The target is N-acetylmuramoyl-L-alanine amidase.

Target sequence: MNIKYITVHASATKPSQKCNAEIMDGWHKSRGWSGLGYHFVILRDGELETGRPLNKQGAHVAGYNKDNVGVCLVGGVDENNKPVDNFTSKQMDALRYLITELAGNYGVKRQDIKGHRDWGAKKACPCFDIQERMRVWDD

Starting minibinder sequence: MKLKASELKGKPMTRKKLEEVIEALKKNPKSSERFIKELKTMKDREAIGNVLAVLLKERYGIELEED

In silico complex, binder last:
Amino acid sequence: MNIKYITVHASATKPSQKCNAEIMDGWHKSRGWSGLGYHFVILRDGELETGRPLNKQGAHVAGYNKDNVGVCLVGGVDENNKPVDNFTSKQMDALRYLITELAGNYGVKRQDIKGHRDWGAKKACPCFDIQERMRVWDD
Amino acid sequence: MKLKASELKGKPMTRKKLEEVIEALKKNPKSSERFIKELKTMKDREAIGNVLAVLLKERYGIELEED
């Protein structure tokens, strides 16, 4: 896969809810889907897990999955299922290093690192502005 | 290079281990100068370890030793 984009997502799970790549894969299959569509998952403790192999097309942005690496952060809702930026500092640090490695290796341009909602979807996902977060990393 | 998963995940990497990884990555044709520069300047060695525990194998084909 010629990677041109990185898209950041939220799992839309509560802080109290156990969630990882295997669990989401099971949830997606139980809904009749082919399983987990992300390439990477970042757990609330900052641990990184793999989903789909990088040489396979993901299934995470309808109409835009080609050449697009999907990275999912566990979280993104409060205990009442309301969208919120509730990701841990360990998750954000892991996201920073992962994006830096992928973008540096594949030549992904800064403007092509997006949140799910930045593709025109009317969604809160990933519940923060990835470009604004990246500006904080630069400082 | 001989690295154990226990040296990478869930705790800050030692500076010595991080430098060993950096030197190995410098020799790997799949690595980028930008990522190596970032590894040298990052202060959160636990987050780096969590990411490297996956990427060393998945991106660079470097197997970790079992504990």
């Amino acid at each position: 896969m010629n990677i041109k984009y990185i898209t950041v997502h939220a799992s839309a799970t509560k802080p109290s809810q156990k969630c990882n790549a295997e669990i989401m894969d099971g949830w997606h299959k139980s809904r009749g889907w082919s399983g987990l569509g992300y390439h990477f998952v970042i757990l609330r403790d900052g641990e990184l897990e793999t989903g789909r192999p990088l040489n396979k097309q993901g299934a995470h942005v309808a109409g835009y999955n080609k050449d697009n690496v999907g990275v999912c952060l566990v979280g993104g809702v409060d205990e009442n299922n309301k969208p919120v930026d509730n990701f841990t500092s360990k998750q954000m640090d892991a996201l920073r290093y992962l994006i830096t490695e992928l973008a540096g290796n594949y030549g992904v341009k800064r403007q092509d690192i997006k949140g799910h909602r930045d593709w025109g979807a009317k969604k809160a996902c990933p519940c923060f502005d990835i470009q604004e977060r990246m500006r904080v990393w630069d400082d | 290079m001989k690295l154990k998963a226990s040296e990478l995940k869930g705790k800050p990497m030692t500076r010595k281990k991080l430098e060993e990884v950096i030197e190995a990555l410098k020799k790997n044709p799949k690595s980028s100068e930008r990522f190596i520069k970032e590894l040298k300047t990052m202060k959160d060695r636990e987050a780096i370890g969590n990411v490297l525990a996956v990427l060393l194998k998945e991106r660079y084909g470097i197997e970790l030793e079992e504990d």

All the structures and binding changes that follow are computed predictions, not measurements.

What happens if the binder's serine 32, which rests against target Gly104, and glutamate 46, which forms a salt bridge with target Lys90, both change to alanine? The design ranks far worse than the start, which remains the template, the best design so far. No reliable bound arrangement emerges. Losing the charge pair is a plausible cause, but the two mutations cannot be separated.

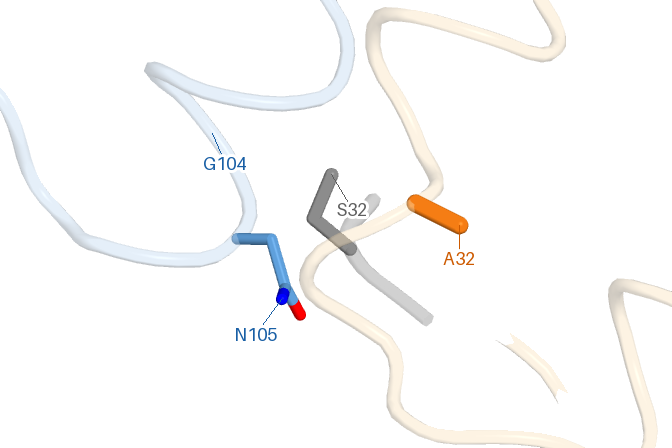
Serine 32 to alanine is shown near target Gly104 and Asn105, with the old side chain gray, the new one orange and the target's residues blue. Here and below, any dashes link polar atoms that lie close in one sampled model; the description keeps to bonds found in a majority of the models.

How does the binder respond to alanine 5 to valine, away from the interface, together with aspartate 44 to asparagine, in a loop touching target Asp93? Predicted affinity rises, and both mutations enter the template. Binder Val5 makes no lasting contact with the target, while Asn44 hydrogen bonds to target Asp93. Replacing repulsion between two carboxylates with an amide that can donate a hydrogen bond is the likely benefit, though Val5 may contribute indirectly.

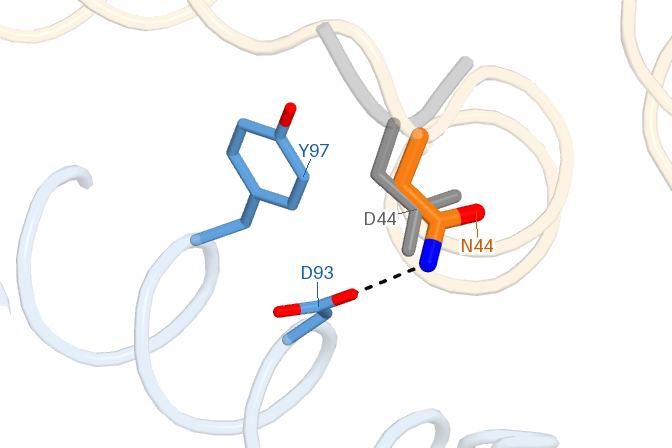
Aspartate 44 to asparagine is shown with target Asp93 and Tyr97.

The binder's Met13 has no steady contact with the target, whereas its Glu38, in the second helix, pairs with target Arg96 and leans on Thr100. What comes of methionine 13 to proline and glutamate 38 to alanine? The design ranks better, and both are carried forward. Binder Pro13 stays off the interface, and Ala38 only grazes target Tyr97 and Thr100. The salt bridge appears dispensable, but the contacts do not explain the gain. Alanine may favor the helix, or proline may stiffen its loop.

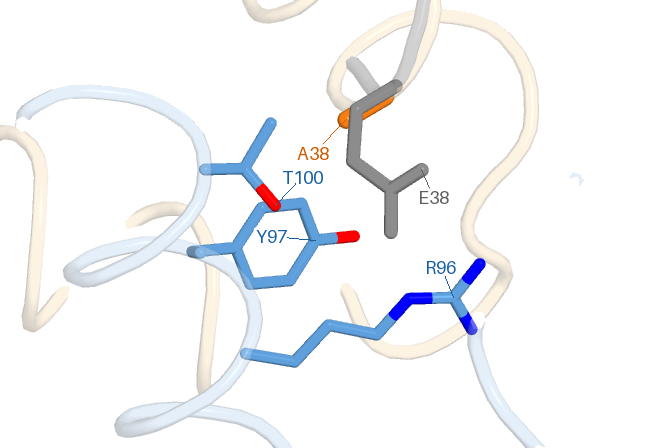
Glutamate 38 to alanine is shown with target Arg96, Tyr97 and Thr100.

Next door, binder Leu39 lies against target Tyr97. What does leucine 39 to valine do on its own? The predicted effect is negative, so leucine stays. Valine no longer keeps contact with the target, probably because it is too short to reach the tyrosine ring. Its branching close to the backbone also suits a helix less well.

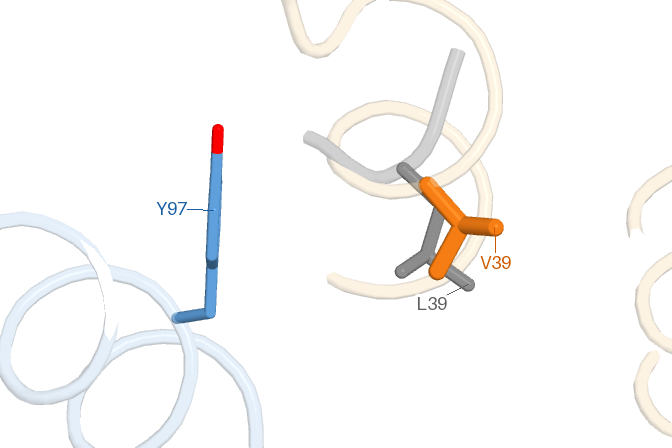
Leucine 39 to valine is shown with target Tyr97.

Now take phenylalanine 35 to lysine and methionine 42 to proline. With binder Phe35 touching target Glu101 and Met42 touching target Arg96 and Tyr97, where does this step lead? Predicted affinity falls steeply, and the template is unchanged. The complex cannot be modelled with confidence. Lysine might pair with the glutamate, but it lacks a ring's broad packing surface, and proline restricts the loop's backbone. Either could be responsible.

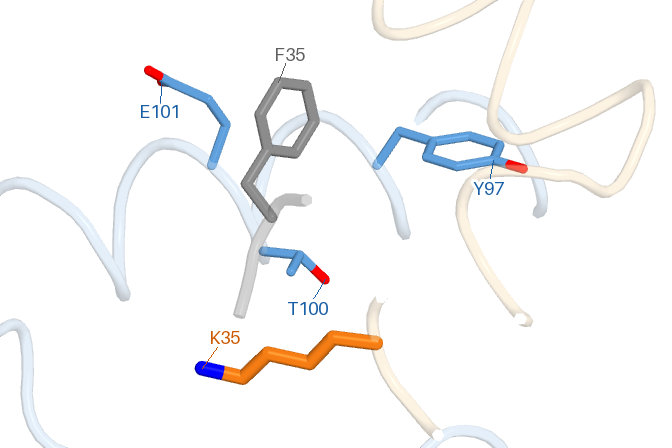
Phenylalanine 35 to lysine is overlaid on the template's pose, with target Tyr97, Thr100 and Glu101.

In the binder's third helix, Val54 meets Leu48 on a target strand. What is the effect of valine 54 to tryptophan? It is predicted to be very harmful, and valine is retained. No convincing bound position is found. Since this mutation comes alone, the loss belongs to it, and the likely reason is that the large indole cannot fit where a compact valine sits.

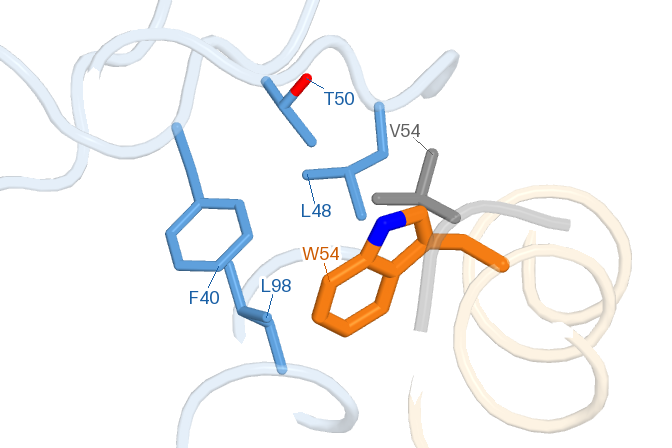
Valine 54 to tryptophan is shown with target Phe40, Leu48, Thr50 and Leu98.

Binder Met42 and Ile48 both contact target Tyr97, and Met42 also reaches Arg96. How do methionine 42 to phenylalanine and isoleucine 48 to phenylalanine fare together? The pair ranks far worse and is dropped. Both rings touch target Tyr97, and Phe42 reaches Thr100 instead of Arg96. Elsewhere, however, binder Ser32 leaves target Gly104, binder Ala47 leaves Tyr97, and binder Asn50 loses its hydrogen bond to the backbone of target Gly46. The added bulk seems to shift the binder out of register.

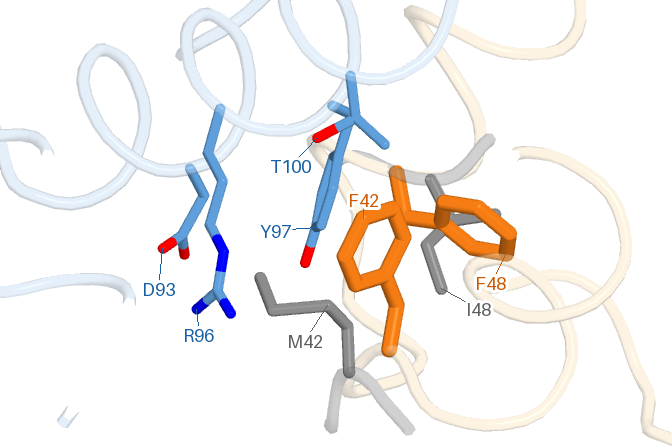
Methionine 42 to phenylalanine and isoleucine 48 to phenylalanine are shown with target Asp93, Arg96, Tyr97 and Thr100.

What about serine 31 to threonine, where the binder just brushes target Asn105, combined with phenylalanine 35 to methionine, where it presses on target Glu101? Predicted affinity is much lower, so neither is kept. Binder Thr31 has no stable contact, while Met35 touches target Tyr97 as well as Glu101. These contacts hardly account for so large a drop. A flexible methionine may support the interface less well than a rigid ring, although the threonine could also matter.

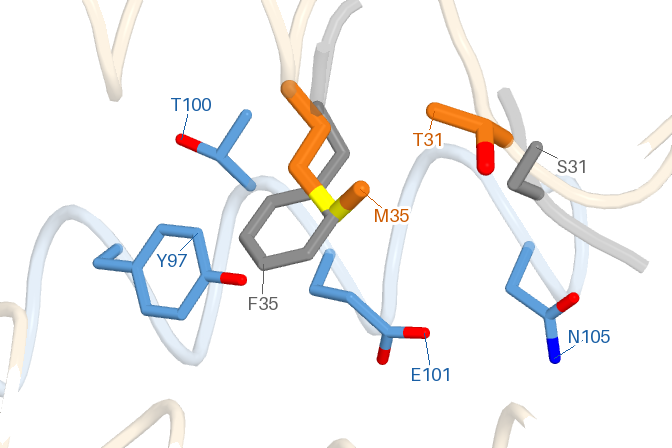
Phenylalanine 35 to methionine and serine 31 to threonine are shown with target Tyr97, Thr100, Glu101 and Asn105.

Binder Ile48 sits on target Tyr97, and binder Leu55 nestles among target Phe40, Leu98 and Glu101. What follows from isoleucine 48 to valine and leucine 55 to histidine? The predicted effect is strongly negative, and the template stands. How this variant would dock is uncertain. Histidine brings polar nitrogens to a largely hydrophobic patch, which seems the greater disturbance, but valine also trims the surface offered to the tyrosine.

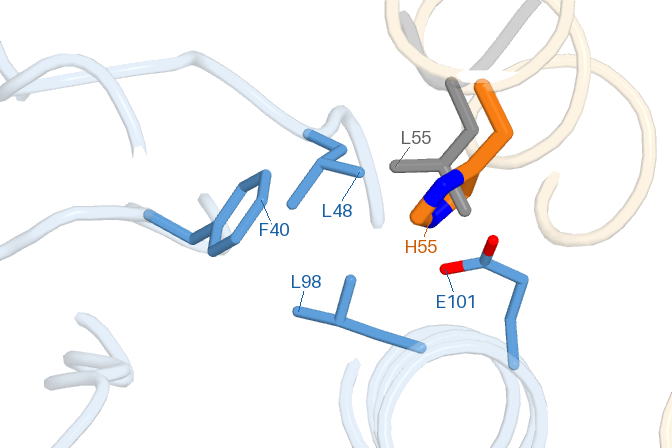
Leucine 55 to histidine is shown with target Phe40, Leu48, Leu98 and Glu101.

The next step combines glutamate 46 to tyrosine with valine 51 to serine. Given that binder Glu46 pairs with target Lys90, and Val51 fits against target Leu48, Ala94 and Tyr97, how does it rank? Far worse, and it is set aside, with no dependable model of the complex. Tyrosine cannot form the salt bridge, and serine puts a small polar group on a nonpolar surface, so both mutations could be costly.

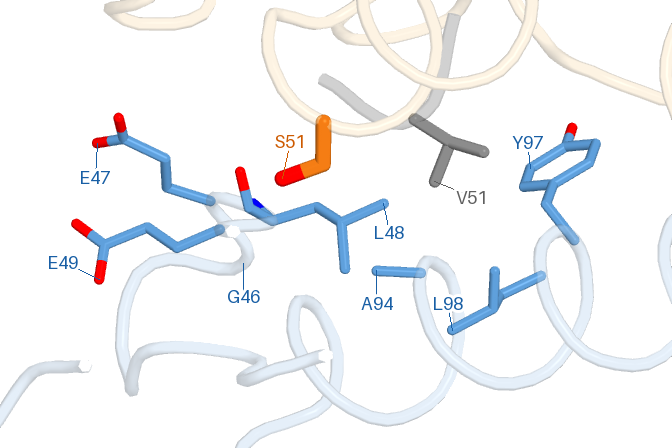
Valine 51 to serine is overlaid on the template's pose, with target residues including Leu48, Ala94, Tyr97 and Leu98.

Binder Lys9 forms a salt bridge with target Glu47, while binder Asn50 touches target Gly46 and Glu47 and hydrogen bonds to the glycine's backbone. What do lysine 9 to arginine and asparagine 50 to alanine bring? A sharp fall in predicted affinity, which leaves the template as it is. The binder has no clear placement on the target. Arginine preserves the charge, whereas alanine has no side chain hydrogen bond to offer, making position 50 the likelier, though unproven, cause.

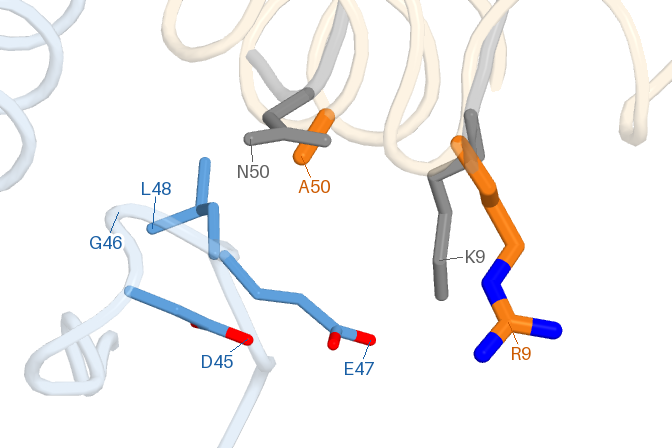
Asparagine 50 to alanine and lysine 9 to arginine are overlaid on the template's pose, with target Asp45, Gly46, Glu47 and Leu48.

In the template, binder Ser32 lies in a loop just before the second helix, touching target Gly104 and making a backbone hydrogen bond to target Asn105. What does serine 32 to proline do? Predicted affinity rises sharply, and this design becomes the template. Pro32 fits against target Glu101, Gly104 and Asn105, and the backbone of binder Lys43 gains a hydrogen bond to target Tyr97. Meanwhile, binder Met42 lets go of target Arg96 and Tyr97, and binder Tyr60 loses a hydrogen bond to Asn105. Proline probably steadies the start of the helix while laying its ring on the surface that glycine leaves open.

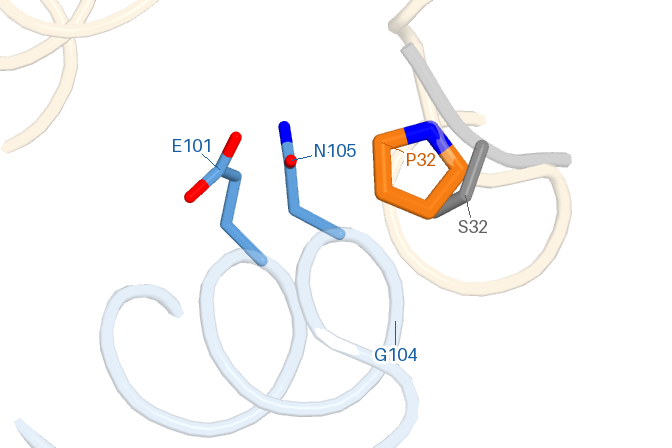
Serine 32 to proline is shown with target Glu101, Gly104 and Asn105.

Besides its backbone bond, binder Lys43 sits near the like charge of target Arg96, and binder Ala47 lies against target Asp93 and Tyr97. How do lysine 43 to isoleucine and alanine 47 to tyrosine turn out? They are predicted to be very harmful and are discarded. No trustworthy complex is obtained. Any relief from charge repulsion may be outweighed by crowding a tyrosine into an alanine's space, or isoleucine may distort the loop.

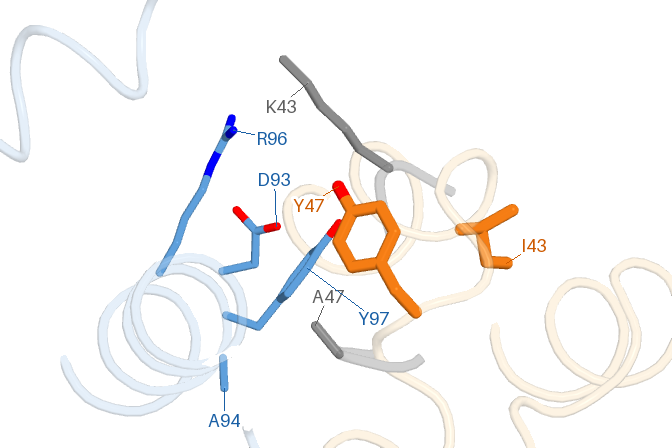
Alanine 47 to tyrosine and lysine 43 to isoleucine are overlaid on the template's pose, with target Asp93, Ala94, Arg96 and Tyr97.

Suppose proline 32 changes to lysine and lysine 43 to leucine, altering the binder where it meets target Glu101, Gly104 and Asn105 and where it approaches Arg96 and Tyr97. What results? The design ranks far worse, so the template holds, and the binding geometry is left unresolved. Giving up proline's rigidity is a likely cause. Still, both hydrophobic replacements of Lys43 appear in poorly ranked pairs, so that mutation cannot be cleared.

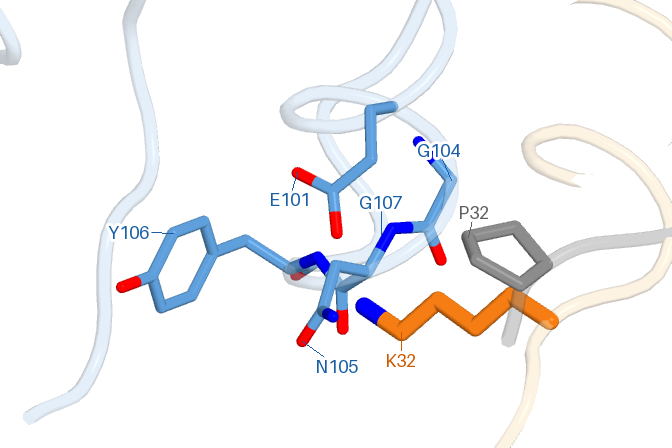
Proline 32 to lysine is overlaid on the template's pose, with target Glu101, Gly104, Asn105 and Tyr106.

Binder Ile48 and Val51 both touch target Tyr97, with Val51 also meeting Leu48 and Ala94. What is the outcome of isoleucine 48 to threonine plus valine 51 to tryptophan? Predicted affinity is far lower, neither mutation is adopted, and no firm docking is predicted. Threonine adds polarity beside the ring, and tryptophan probably overfills the site. Together with the serine variant, this suggests that position 51 needs to be both compact and nonpolar, though neither was tested alone.

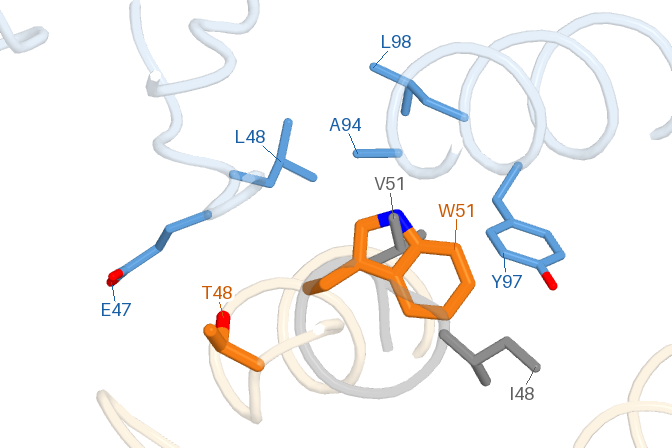
Valine 51 to tryptophan and isoleucine 48 to threonine are shown with target Leu48, Ala94, Tyr97 and Leu98.

What if proline 32, against target Glu101, Gly104 and Asn105, and isoleucine 48, against target Tyr97, both change to glutamate? The predicted effect is heavily negative, and the template keeps its residues. The modelled complex is again unreliable. Binder Glu32 would bring a negative charge near target Glu101, and Glu48 would put one in a hydrophobic contact; either could disrupt the fit.

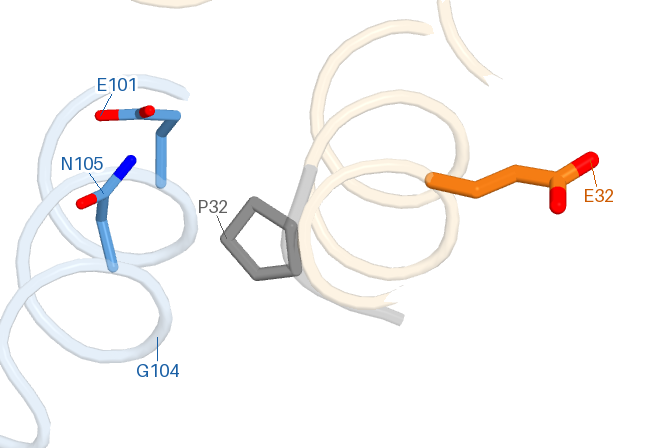
Proline 32 to glutamate is overlaid on the template's pose, with target Glu101, Gly104 and Asn105.

The best design overall carries alanine 5 to valine, methionine 13 to proline, serine 32 to proline, glutamate 38 to alanine and aspartate 44 to asparagine. It ranks far better than the start, and its interface is predicted with confidence.

Final sequence: MKLKVSELKGKPPTRKKLEEVIEALKKNPKSPERFIKALKTMKNREAIGNVLAVLLKERYGIELEED

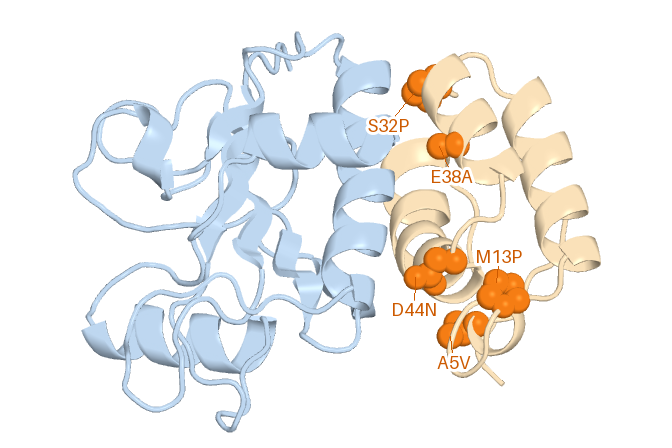
The final complex has the target in pale blue, the binder in pale orange and the side chains that differ from the start as orange spheres.

What, then, does this target want? The predictions favor closely fitted nonpolar side chains around target Tyr97, supplied by the binder's Phe35, Leu39, Ala47, Ile48 and Val51. Binder Val54 and Leu55 extend that surface over target Leu48, Phe40 and Leu98. The clearest single gain comes from proline at binder position 32, beside target Gly104, while single mutations also favor leucine over valine at 39 and valine over tryptophan at 54.

Around this core, the favored designs have a neutral hydrogen bonding side chain at binder position 44, facing target Asp93, and keep binder Asn50 on the backbone of target Gly46. They also retain salt bridges from binder Lys9 to target Glu47 and binder Glu46 to target Lys90, though none of these polar contacts is tested alone. Binder Arg59 and Tyr60 engage target Glu101 but are never varied, and the salt bridge to target Arg96 appears unnecessary. The predictions argue against larger aromatic residues at binder positions 47, 48, 51 and 54, against polar or charged ones at 35, 48, 51 and 55, and against acids facing the target's own acids, with the caution that most of this evidence comes from paired mutations.